Tuning an antibody against a Se/S carrier protein-like domain

A tryptophan on a helix, with aspartates close by, is the landmark of this site on a putative Se/S carrier protein-like domain-containing protein from Eubacteriales. Another helix contributes an arginine, a lysine and several small residues. The binder is an antibody Fv. All structures and binding verdicts here are computed, and none has been tested by experiment.

Target sequence: MKQSRMILCRSQSEALLLSRKLSACGIDARLARPPRSPKVRSCSWGLEIETQASDWAADCLADMPPDVWSWEDGG

Starting antibody: VH: QVQLVQSGAEVKKPGSSVKVSCKASGYTFTNYAIHWVRQAPGQGLEWMGWIDPEDGNTQYNEKFKGRVTITADKSTSTAYMELSSLRSEDTAVYYCARPEGFSFYWGQGTTVTVSS VL: DIQMTQSPSSLSASVGDRVTITCKASQNINNNLAWYQQKPGKAPKSLISSASTLQSGVPSRFSGSGSGTDFTLTISSLQPEDFATYFCQQNKRRPWTFGQGTKVEIK

Modelled complex:
């Protein structure tokens, strides 16, 4: 059984950019709408990845500005 | 099928440079990073750095920063690693590698021998 | 940087033996550990990812275990094609680092 985790992005264009960066690192990500919550705006988009890839994904995106993405579950 | 084919063996003198090529086929070149890893005789593997061929962005192991340059040519689907100011300690097999999930496809390796 | 230390550096074994190789990380890497096999003159071949996930096409006699800092590769019944050098690698943080290798030789 594979568990997944979501990266929150503020827009679809940011999500597509990050998806490309993750792909370059060999990490498959699925574009999806995040669950509704107080911190999620209507224009937010998410990227689902395998939970086992969390540390690798964070390293892959380490050079991105700090406000471009966050973990949907708070980290 | 994914293939990474590297340039042939090189014999170099100390103080010179070497540029190793890695031609990719069987996939869209710009979709995946190319890593460079070396292995000195009787030693373990050593990660040198990587390039994202889509935008040319690179990251280098601090050990090699200043002597290594990694580039990519989209039109020929070829990545390059150039190591300058060669020393005898740089004698090694140099590999390029492309990520595949939690693994890699590897090139066949390029032997670089640095001797006077 | 995260240092990876393998034990033993080499071992001699016979076909059919159970072989165990260990790898220790200098700090917690969770399960971000891969094992590779390398034969003379060849590129490394991936065996195990995420500490215990067997790669496609790798025989079931290979298994990996461990988490945190201590990891083990086990070959349950050594075959003639398994005489090679084995490396661990961490991919928790760049620079990615490798163990120095364990050479498995015929007795």

H: and L: mark the antibody's heavy and light chains, each numbered sequentially, and unprefixed residues belong to the target. Each variant is made from and compared with the baseline, the best design so far.

Q: H:Tyr32 in CDR-H1 grazes Ser23, Ala24 and Gly26, and L:Asn91 in CDR-L3 grazes Trp56. Would H:Y32D + L:N91D make the binder better?

A: Probably not; it looks far worse, with no reliable bound pose predicted. Both mutations put charge beside uncharged residues, where shedding water may go unrewarded.

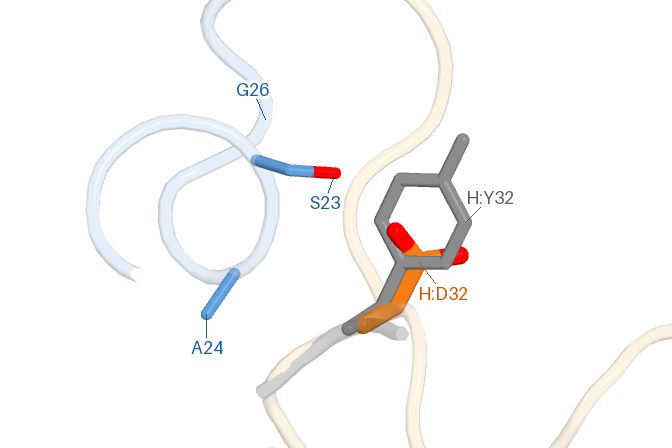
H:Y32D, overlaid on the earlier pose near Ser23, Ala24 and Gly26, with the old side chain gray, the new one orange and the target blue. These views use one predicted model apiece and draw its polar contacts as dashes; the description keeps to bonds found in a majority of the models.

Q: H:Glu54 in CDR-H2 rests against Arg20, while L:Asn91 skims Trp56. Should H:E54Y + L:N91H be considered a gain-of-binding variant?

A: Yes, it is predicted to gain binding and becomes the baseline. H:Tyr54 packs against Arg20, L:His91 still only skims Trp56, and H:Asp52 loses its salt bridge to Lys21. An aromatic ring can suit arginine's flat charged group, though either mutation could be responsible.

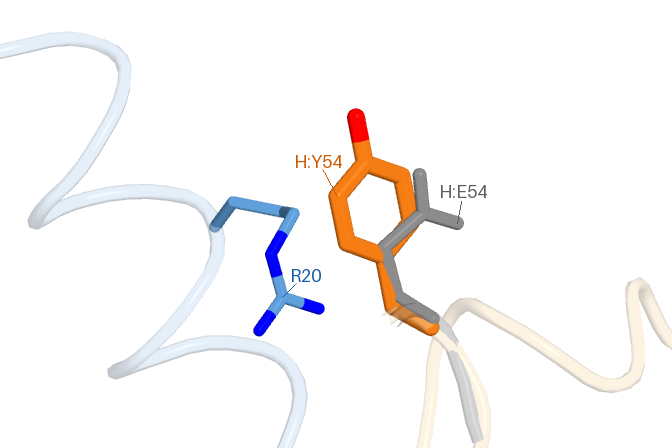
H:E54Y beside Arg20.

Q: H:Phe102 in CDR-H3 lies against Gln52, Ala53 and Trp56, and L:Lys92 against Asp55. Does H:F102L + L:K92S cost us anything in binding?

A: Yes, the predicted loss is large, and no convincing pose emerges. Shrinking both side chains may remove too much support from this particular interface.

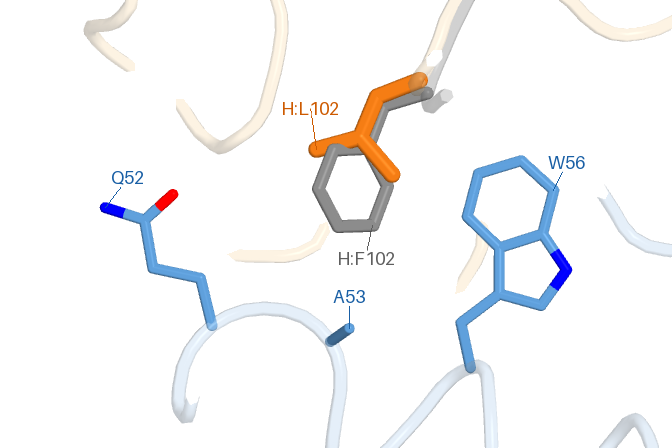
H:F102L, overlaid on the earlier pose, with Gln52, Ala53 and Trp56.

Q: Alongside H:Phe102 and its contacts with Gln52, Ala53 and Trp56, L:Asn31 brushes Gln52 and L:His91 brushes Trp56. Does H:F102L + L:N31T + L:H91I leave binding intact?

A: No, it impairs predicted binding. H:Leu102 keeps the same partners, L:Ile91 now packs against Trp56, and L:Thr31 makes no lasting contact. These contacts do not readily explain the decline.

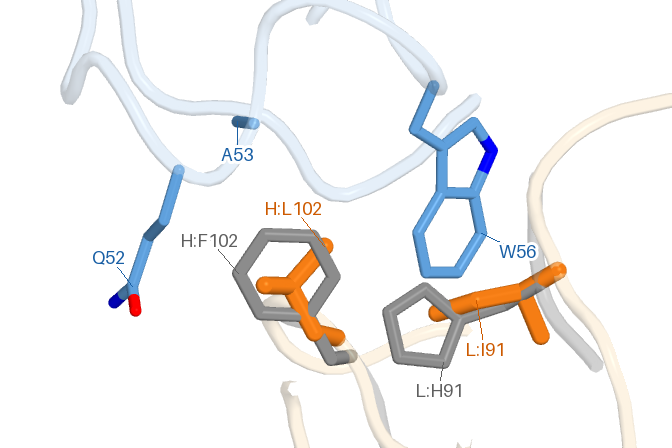
H:F102L and L:H91I with Gln52, Ala53 and Trp56.

Q: H:Tyr54 covers Arg20, and H:Phe102 meets Gln52, Ala53 and Trp56. True or false: H:Y54Q + H:F102R is expected to bind less tightly than the baseline.

A: True, and by a wide margin; the model cannot place it with confidence. Two rings give way to flexible polar chains, and arginine may be unwelcome against Ala53 and Trp56.

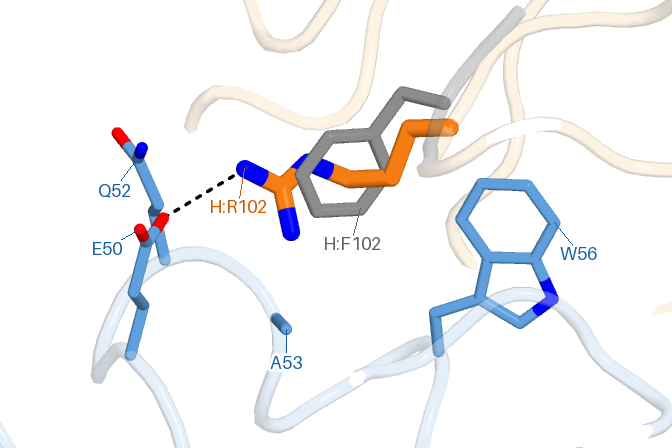
H:F102R with Glu50, Gln52, Ala53 and Trp56.

Q: H:Ala33 shares a backbone hydrogen bond with Ala24, and L:Lys92 leans on Asp55. Would H:A33L + L:K92N improve the binder?

A: Probably not; it looks much worse and has no dependable predicted pose. Where backbones approach this closely, leucine may lack room, although the lost lysine could also matter.

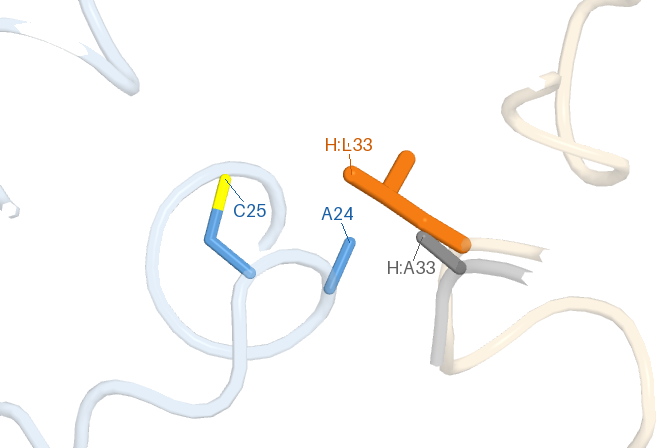
H:A33L near Ala24 and Cys25.

Q: H:Asn57 has no stable target contact, L:His91 grazes Trp56, and L:Trp96 packs against it. Does H:N57D + L:H91I + L:W96L count as a gain-of-binding variant?

A: Yes, it gains predicted binding and is the new baseline. H:Asp57 forms a salt bridge with Lys21, despite sitting near the like-charged Asp63. H:Asp52 regains Lys21, and the H:Thr30 backbone hydrogen-bonds to Arg20. L:Ile91, L:Leu96 and L:Arg94 all pack against Trp56, which H:Phe102 leaves. Better charge pairing and a snugger aliphatic seat for the tryptophan are both plausible reasons.

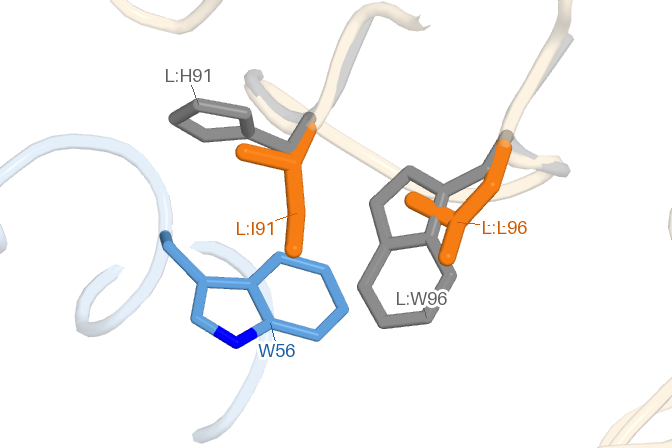
L:W96L and L:H91I around Trp56.

Q: H:Asp52 pairs with Arg20 and Lys21, H:Asp57 pairs with Lys21, H:Phe102 touches Gln52 and Ala53, and L:Asn30 hydrogen-bonds to Asp55. Is there a binding cost to H:D52A + H:D57A + H:F102Y + L:N30S?

A: Yes, a heavy one is predicted, with no trustworthy pose. Stripping acids from opposite the basic helix is a likely cause, though the other mutations may contribute.

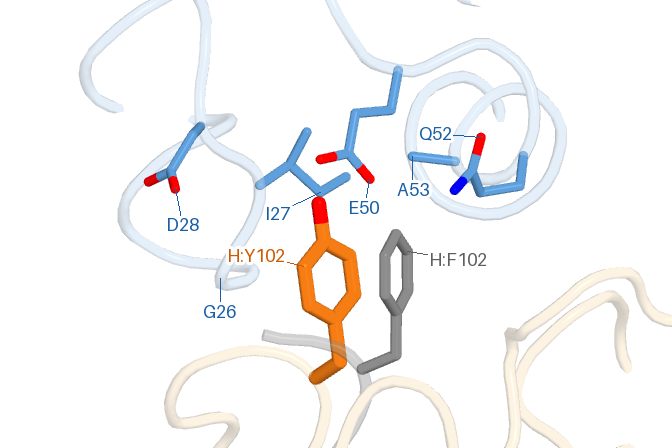
H:F102Y among Gly26, Ile27, Asp28, Glu50, Gln52 and Ala53.

Q: H:Tyr32 now rests on Gly26, H:Tyr54 on Arg20, and H:Phe102 on Gln52 and Ala53. Does binding survive H:Y32H + H:Y54V + H:F102H?

A: No, predicted binding is badly impaired and the pose is uncertain. Each heavy-chain CDR trades a broad ring for something smaller, which may leave too little packing surface.

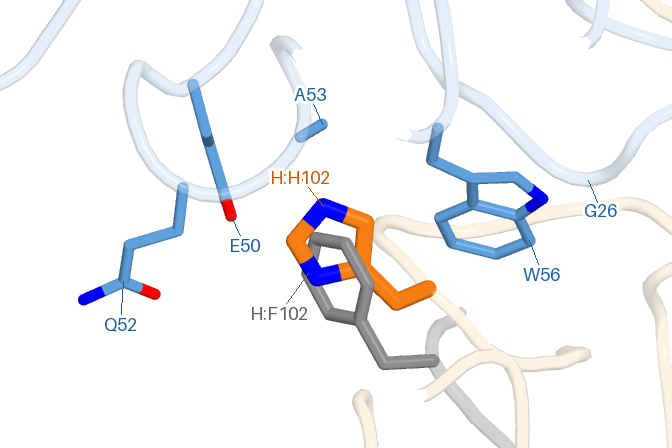
H:F102H with Gly26, Glu50, Gln52, Ala53 and Trp56.

Q: H:Gly101 brushes Gly26, L:Asn31 and L:Ser50 brush Gln52, and L:Arg93 lies against Asp59. True or false: H:G101D + L:N31M + L:S50Q + L:R93L is expected to bind less tightly.

A: True, it is modelled as weaker. L:Gln50 packs against and hydrogen-bonds to Gln52, while H:Phe102 moves from Gln52 to Glu50. L:Leu93 stays against Asp59, but H:Asp101 and L:Met31 find no steady partner. Adding an acid and removing a base near this acidic region may outweigh the new bond.

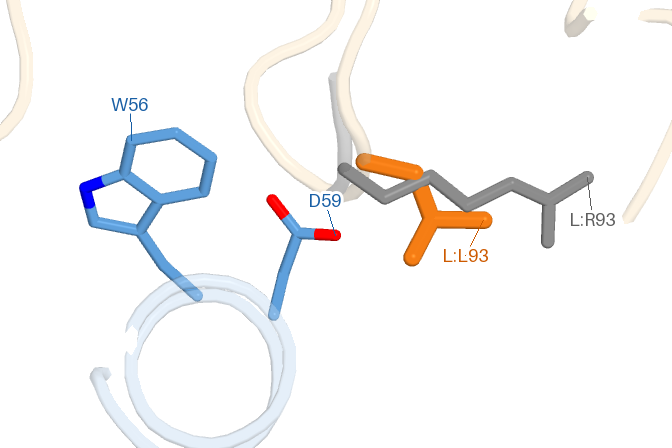
L:R93L with Trp56 and Asp59.

Q: L:Lys92 sits against Asp55, and L:Arg93 against Asp59. Would L:K92Y + L:R93Y make a better binder?

A: Probably not; the prediction is far worse. Each tyrosine still packs against its aspartate, so contact alone is not enough. Bulky neutral rings probably complement this acidic surface poorly.

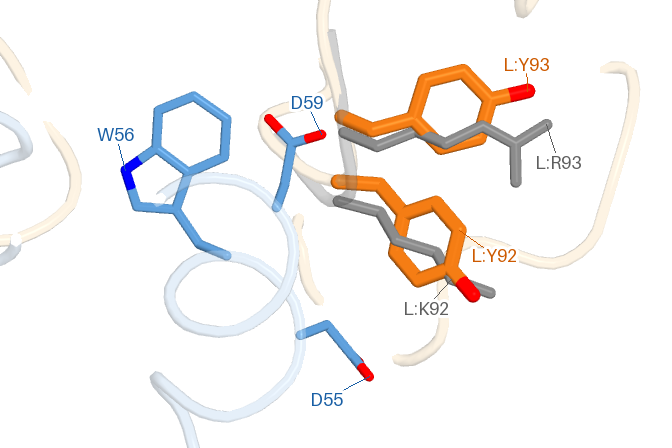
L:K92Y and L:R93Y with Asp55, Trp56 and Asp59.

Q: H:Tyr54 contacts Arg20, and L:Asn30 hydrogen-bonds to Asp55. L:Arg94 packs against Trp56 and holds Asp59 through a salt bridge and hydrogen bonds involving both backbones. Should H:Y54I + L:N30L + L:R94K be considered a gain of binding?

A: No, it loses predicted binding sharply, and no clear pose forms. Lysine keeps the charge but lacks arginine's flat hydrogen-bonding head, and leucine's side chain cannot bond to Asp55. Either change, or the lost ring, could matter.

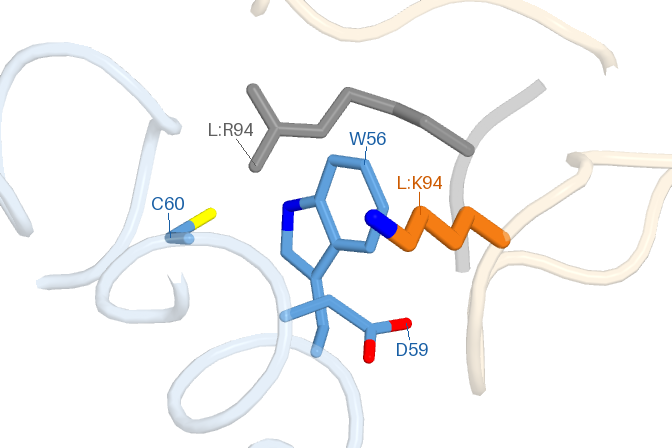
L:R94K with Trp56, Asp59 and Cys60.

Q: H:Tyr32 packs against Gly26, while H:Ala33 touches Ala24 and bonds to its backbone. Does H:Y32F + H:A33I cost any binding?

A: Yes, a great deal is predicted to be lost. H:Ile33 keeps its Ala24 contacts, but the pose shifts and H:Phe32 only grazes Ser23, Ala24 and Gly26. H:Asn31 loses its backbone hydrogen bonds to Ser23 and Ala24, and L:Arg94 leaves Trp56. Together with the earlier H:A33L variant, this suggests little room at H:33, though neither mutation is tested alone.

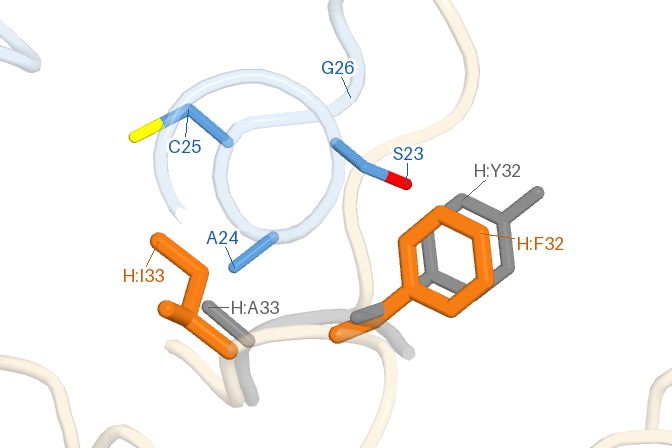
H:Y32F and H:A33I with Ser23, Ala24, Cys25 and Gly26.

Q: H:Asp52 forms salt bridges with Arg20 and Lys21 and touches Ala24, while L:Arg93 contacts Asp59. Does H:D52T + L:R93L leave binding intact?

A: No, predicted binding suffers severely, with no credible pose. An earlier variant carrying L:R93L still docked, so suspicion falls mainly on the missing acid at H:52.

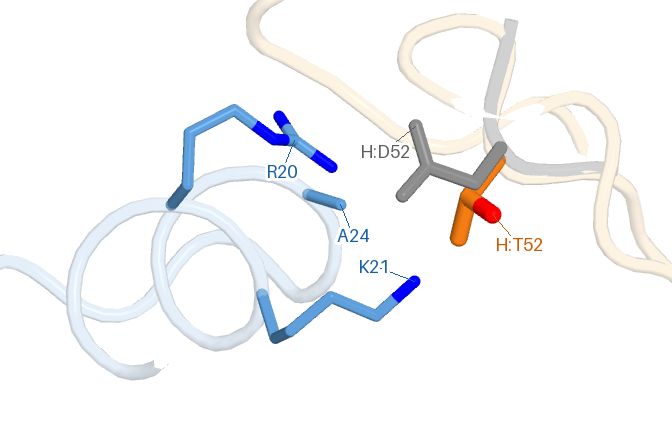
H:D52T, overlaid on the earlier pose, with Arg20, Lys21 and Ala24.

Q: H:Phe102 meets Gln52 and Ala53, H:Phe104 has no lasting target contact, L:Asn31 skims Gln52, and L:Lys92 rests on Asp55. True or false: H:F102L + H:F104L + L:N31T + L:K92S is expected to bind less tightly.

A: False; it is predicted to bind more tightly and becomes the baseline. H:Leu102 keeps Gln52 and Ala53, and H:Pro99 gains packing against Gly26. L:Ser92 grazes Asp55, Trp56 and Asp59, while H:Leu104 and L:Thr31 make no steady contact. All but H:F104L appeared earlier in losing variants, so context seems to matter. That mutation, or the rebuilt surroundings of Trp56, may let CDR-H3 settle differently.

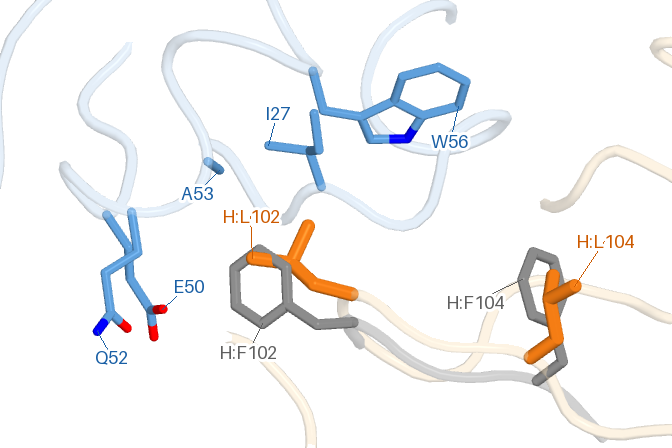
H:F102L and H:F104L with Ile27, Glu50, Gln52, Ala53 and Trp56.

Q: H:Leu102 packs against Gln52 and Ala53, L:Ser50 brushes Gln52, and L:Arg94 engages Trp56 and Asp59. Would H:L102S + L:S50N + L:R94Y make the binder better?

A: Probably not; it looks far worse, and the predicted pose is unreliable. Tyrosine cannot replace the salt bridge to Asp59, and serine offers little packing surface, so both losses may count.

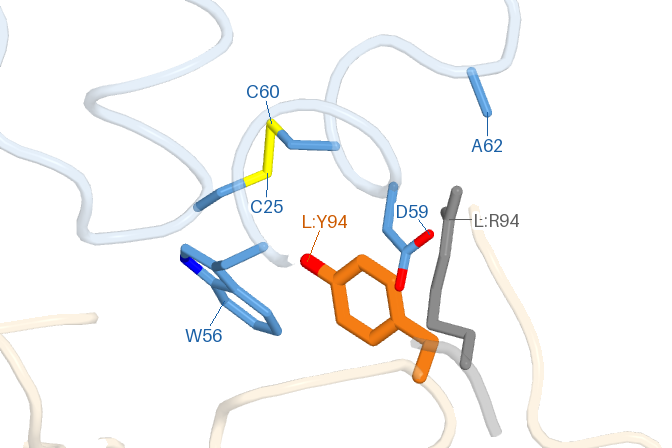
L:R94Y with Cys25, Trp56, Asp59, Cys60 and Ala62.

Q: H:Asp57 pairs with Lys21, H:Gln59 hydrogen-bonds to Asp63, and L:Arg93 lies against Asp59. Is H:D57V + H:Q59K + L:R93N a gain-of-binding variant?

A: No, predicted binding is about the same, and the baseline stays. H:Val57 loses Lys21, but H:Lys59 forms a salt bridge with Asp63 and L:Asn93 hydrogen-bonds to Asp59. The gains and losses may simply cancel.

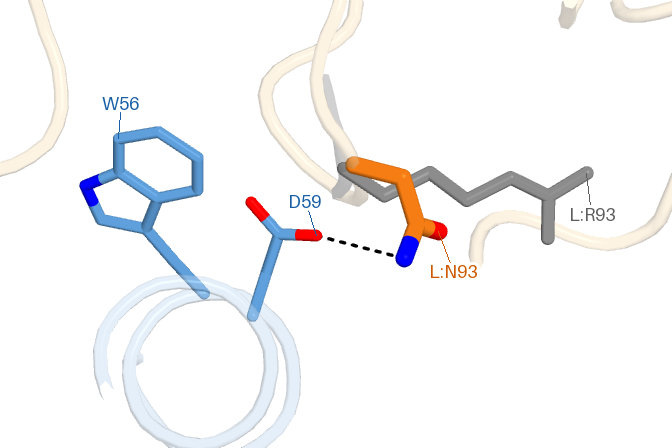
L:R93N with Trp56 and Asp59.

Q: H:Tyr54 rests on Arg20, H:Leu102 on Gln52 and Ala53, and L:Ser92 lightly touches Asp55, Trp56 and Asp59. Does H:Y54D + H:L102W + L:S92R cost us anything?

A: Yes, much predicted binding is lost, and no firm pose is found. The new charges look complementary on paper, but tryptophan may crowd its site and aspartate gives up the ring against Arg20.

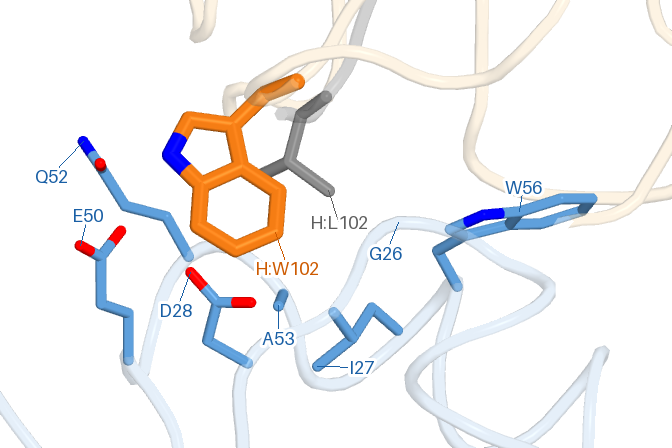
H:L102W, overlaid on the earlier pose, among Gly26, Ile27, Glu50, Gln52, Ala53 and Trp56.

The best design overall carries H:E54Y + H:N57D + H:F102L + H:F104L + L:N31T + L:N91I + L:K92S + L:W96L. It is predicted to bind far better than the start, with a confidently modelled interface.

Final antibody: VH: QVQLVQSGAEVKKPGSSVKVSCKASGYTFTNYAIHWVRQAPGQGLEWMGWIDPYDGDTQYNEKFKGRVTITADKSTSTAYMELSSLRSEDTAVYYCARPEGLSLYWGQGTTVTVSS VL: DIQMTQSPSSLSASVGDRVTITCKASQNINTNLAWYQQKPGKAPKSLISSASTLQSGVPSRFSGSGSGTDFTLTISSLQPEDFATYFCQQISRRPLTFGQGTKVEIK

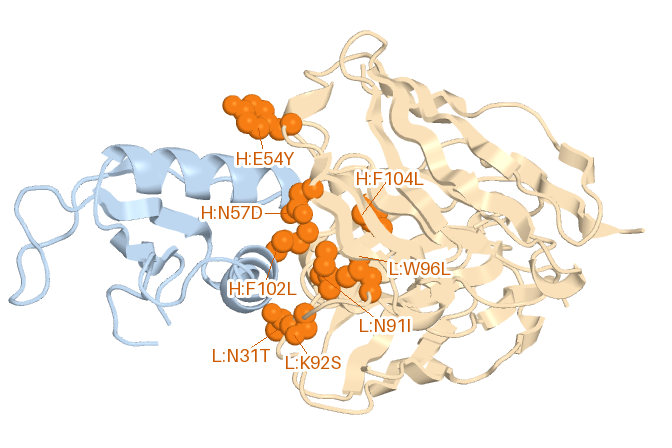
The final complex, with the target pale blue, the binder pale orange and side chains that differ from the start as orange spheres.

What does this target want? Since mutations always come in groups, the preferences are inferences. Around Trp56, the predictions favor aliphatic side chains at L:91 and L:96, plus arginine at L:94, which also holds Asp59. Asparagines at L:30 and L:32 supply hydrogen bonds to Asp55. Against Gln52 and Ala53, they favor a medium-sized hydrophobic residue at H:102, leucine or phenylalanine depending on context.

Opposite Arg20 and Lys21, they favor tyrosine at H:54 and aspartates at H:52 and H:55. The acid at H:57 appears replaceable when other polar contacts compensate. A small H:Ala33 seems to let CDR-H1 bond closely to Ser23 and Ala24, while H:Trp50 and H:Pro99 cover Cys25.

The predictions argue against bulk at H:33, new acids at H:32 or L:91, paired tyrosines at L:92 and L:93, polar or oversized residues at H:102, and giving up H:Asp52, H:Tyr54 or L:Arg94.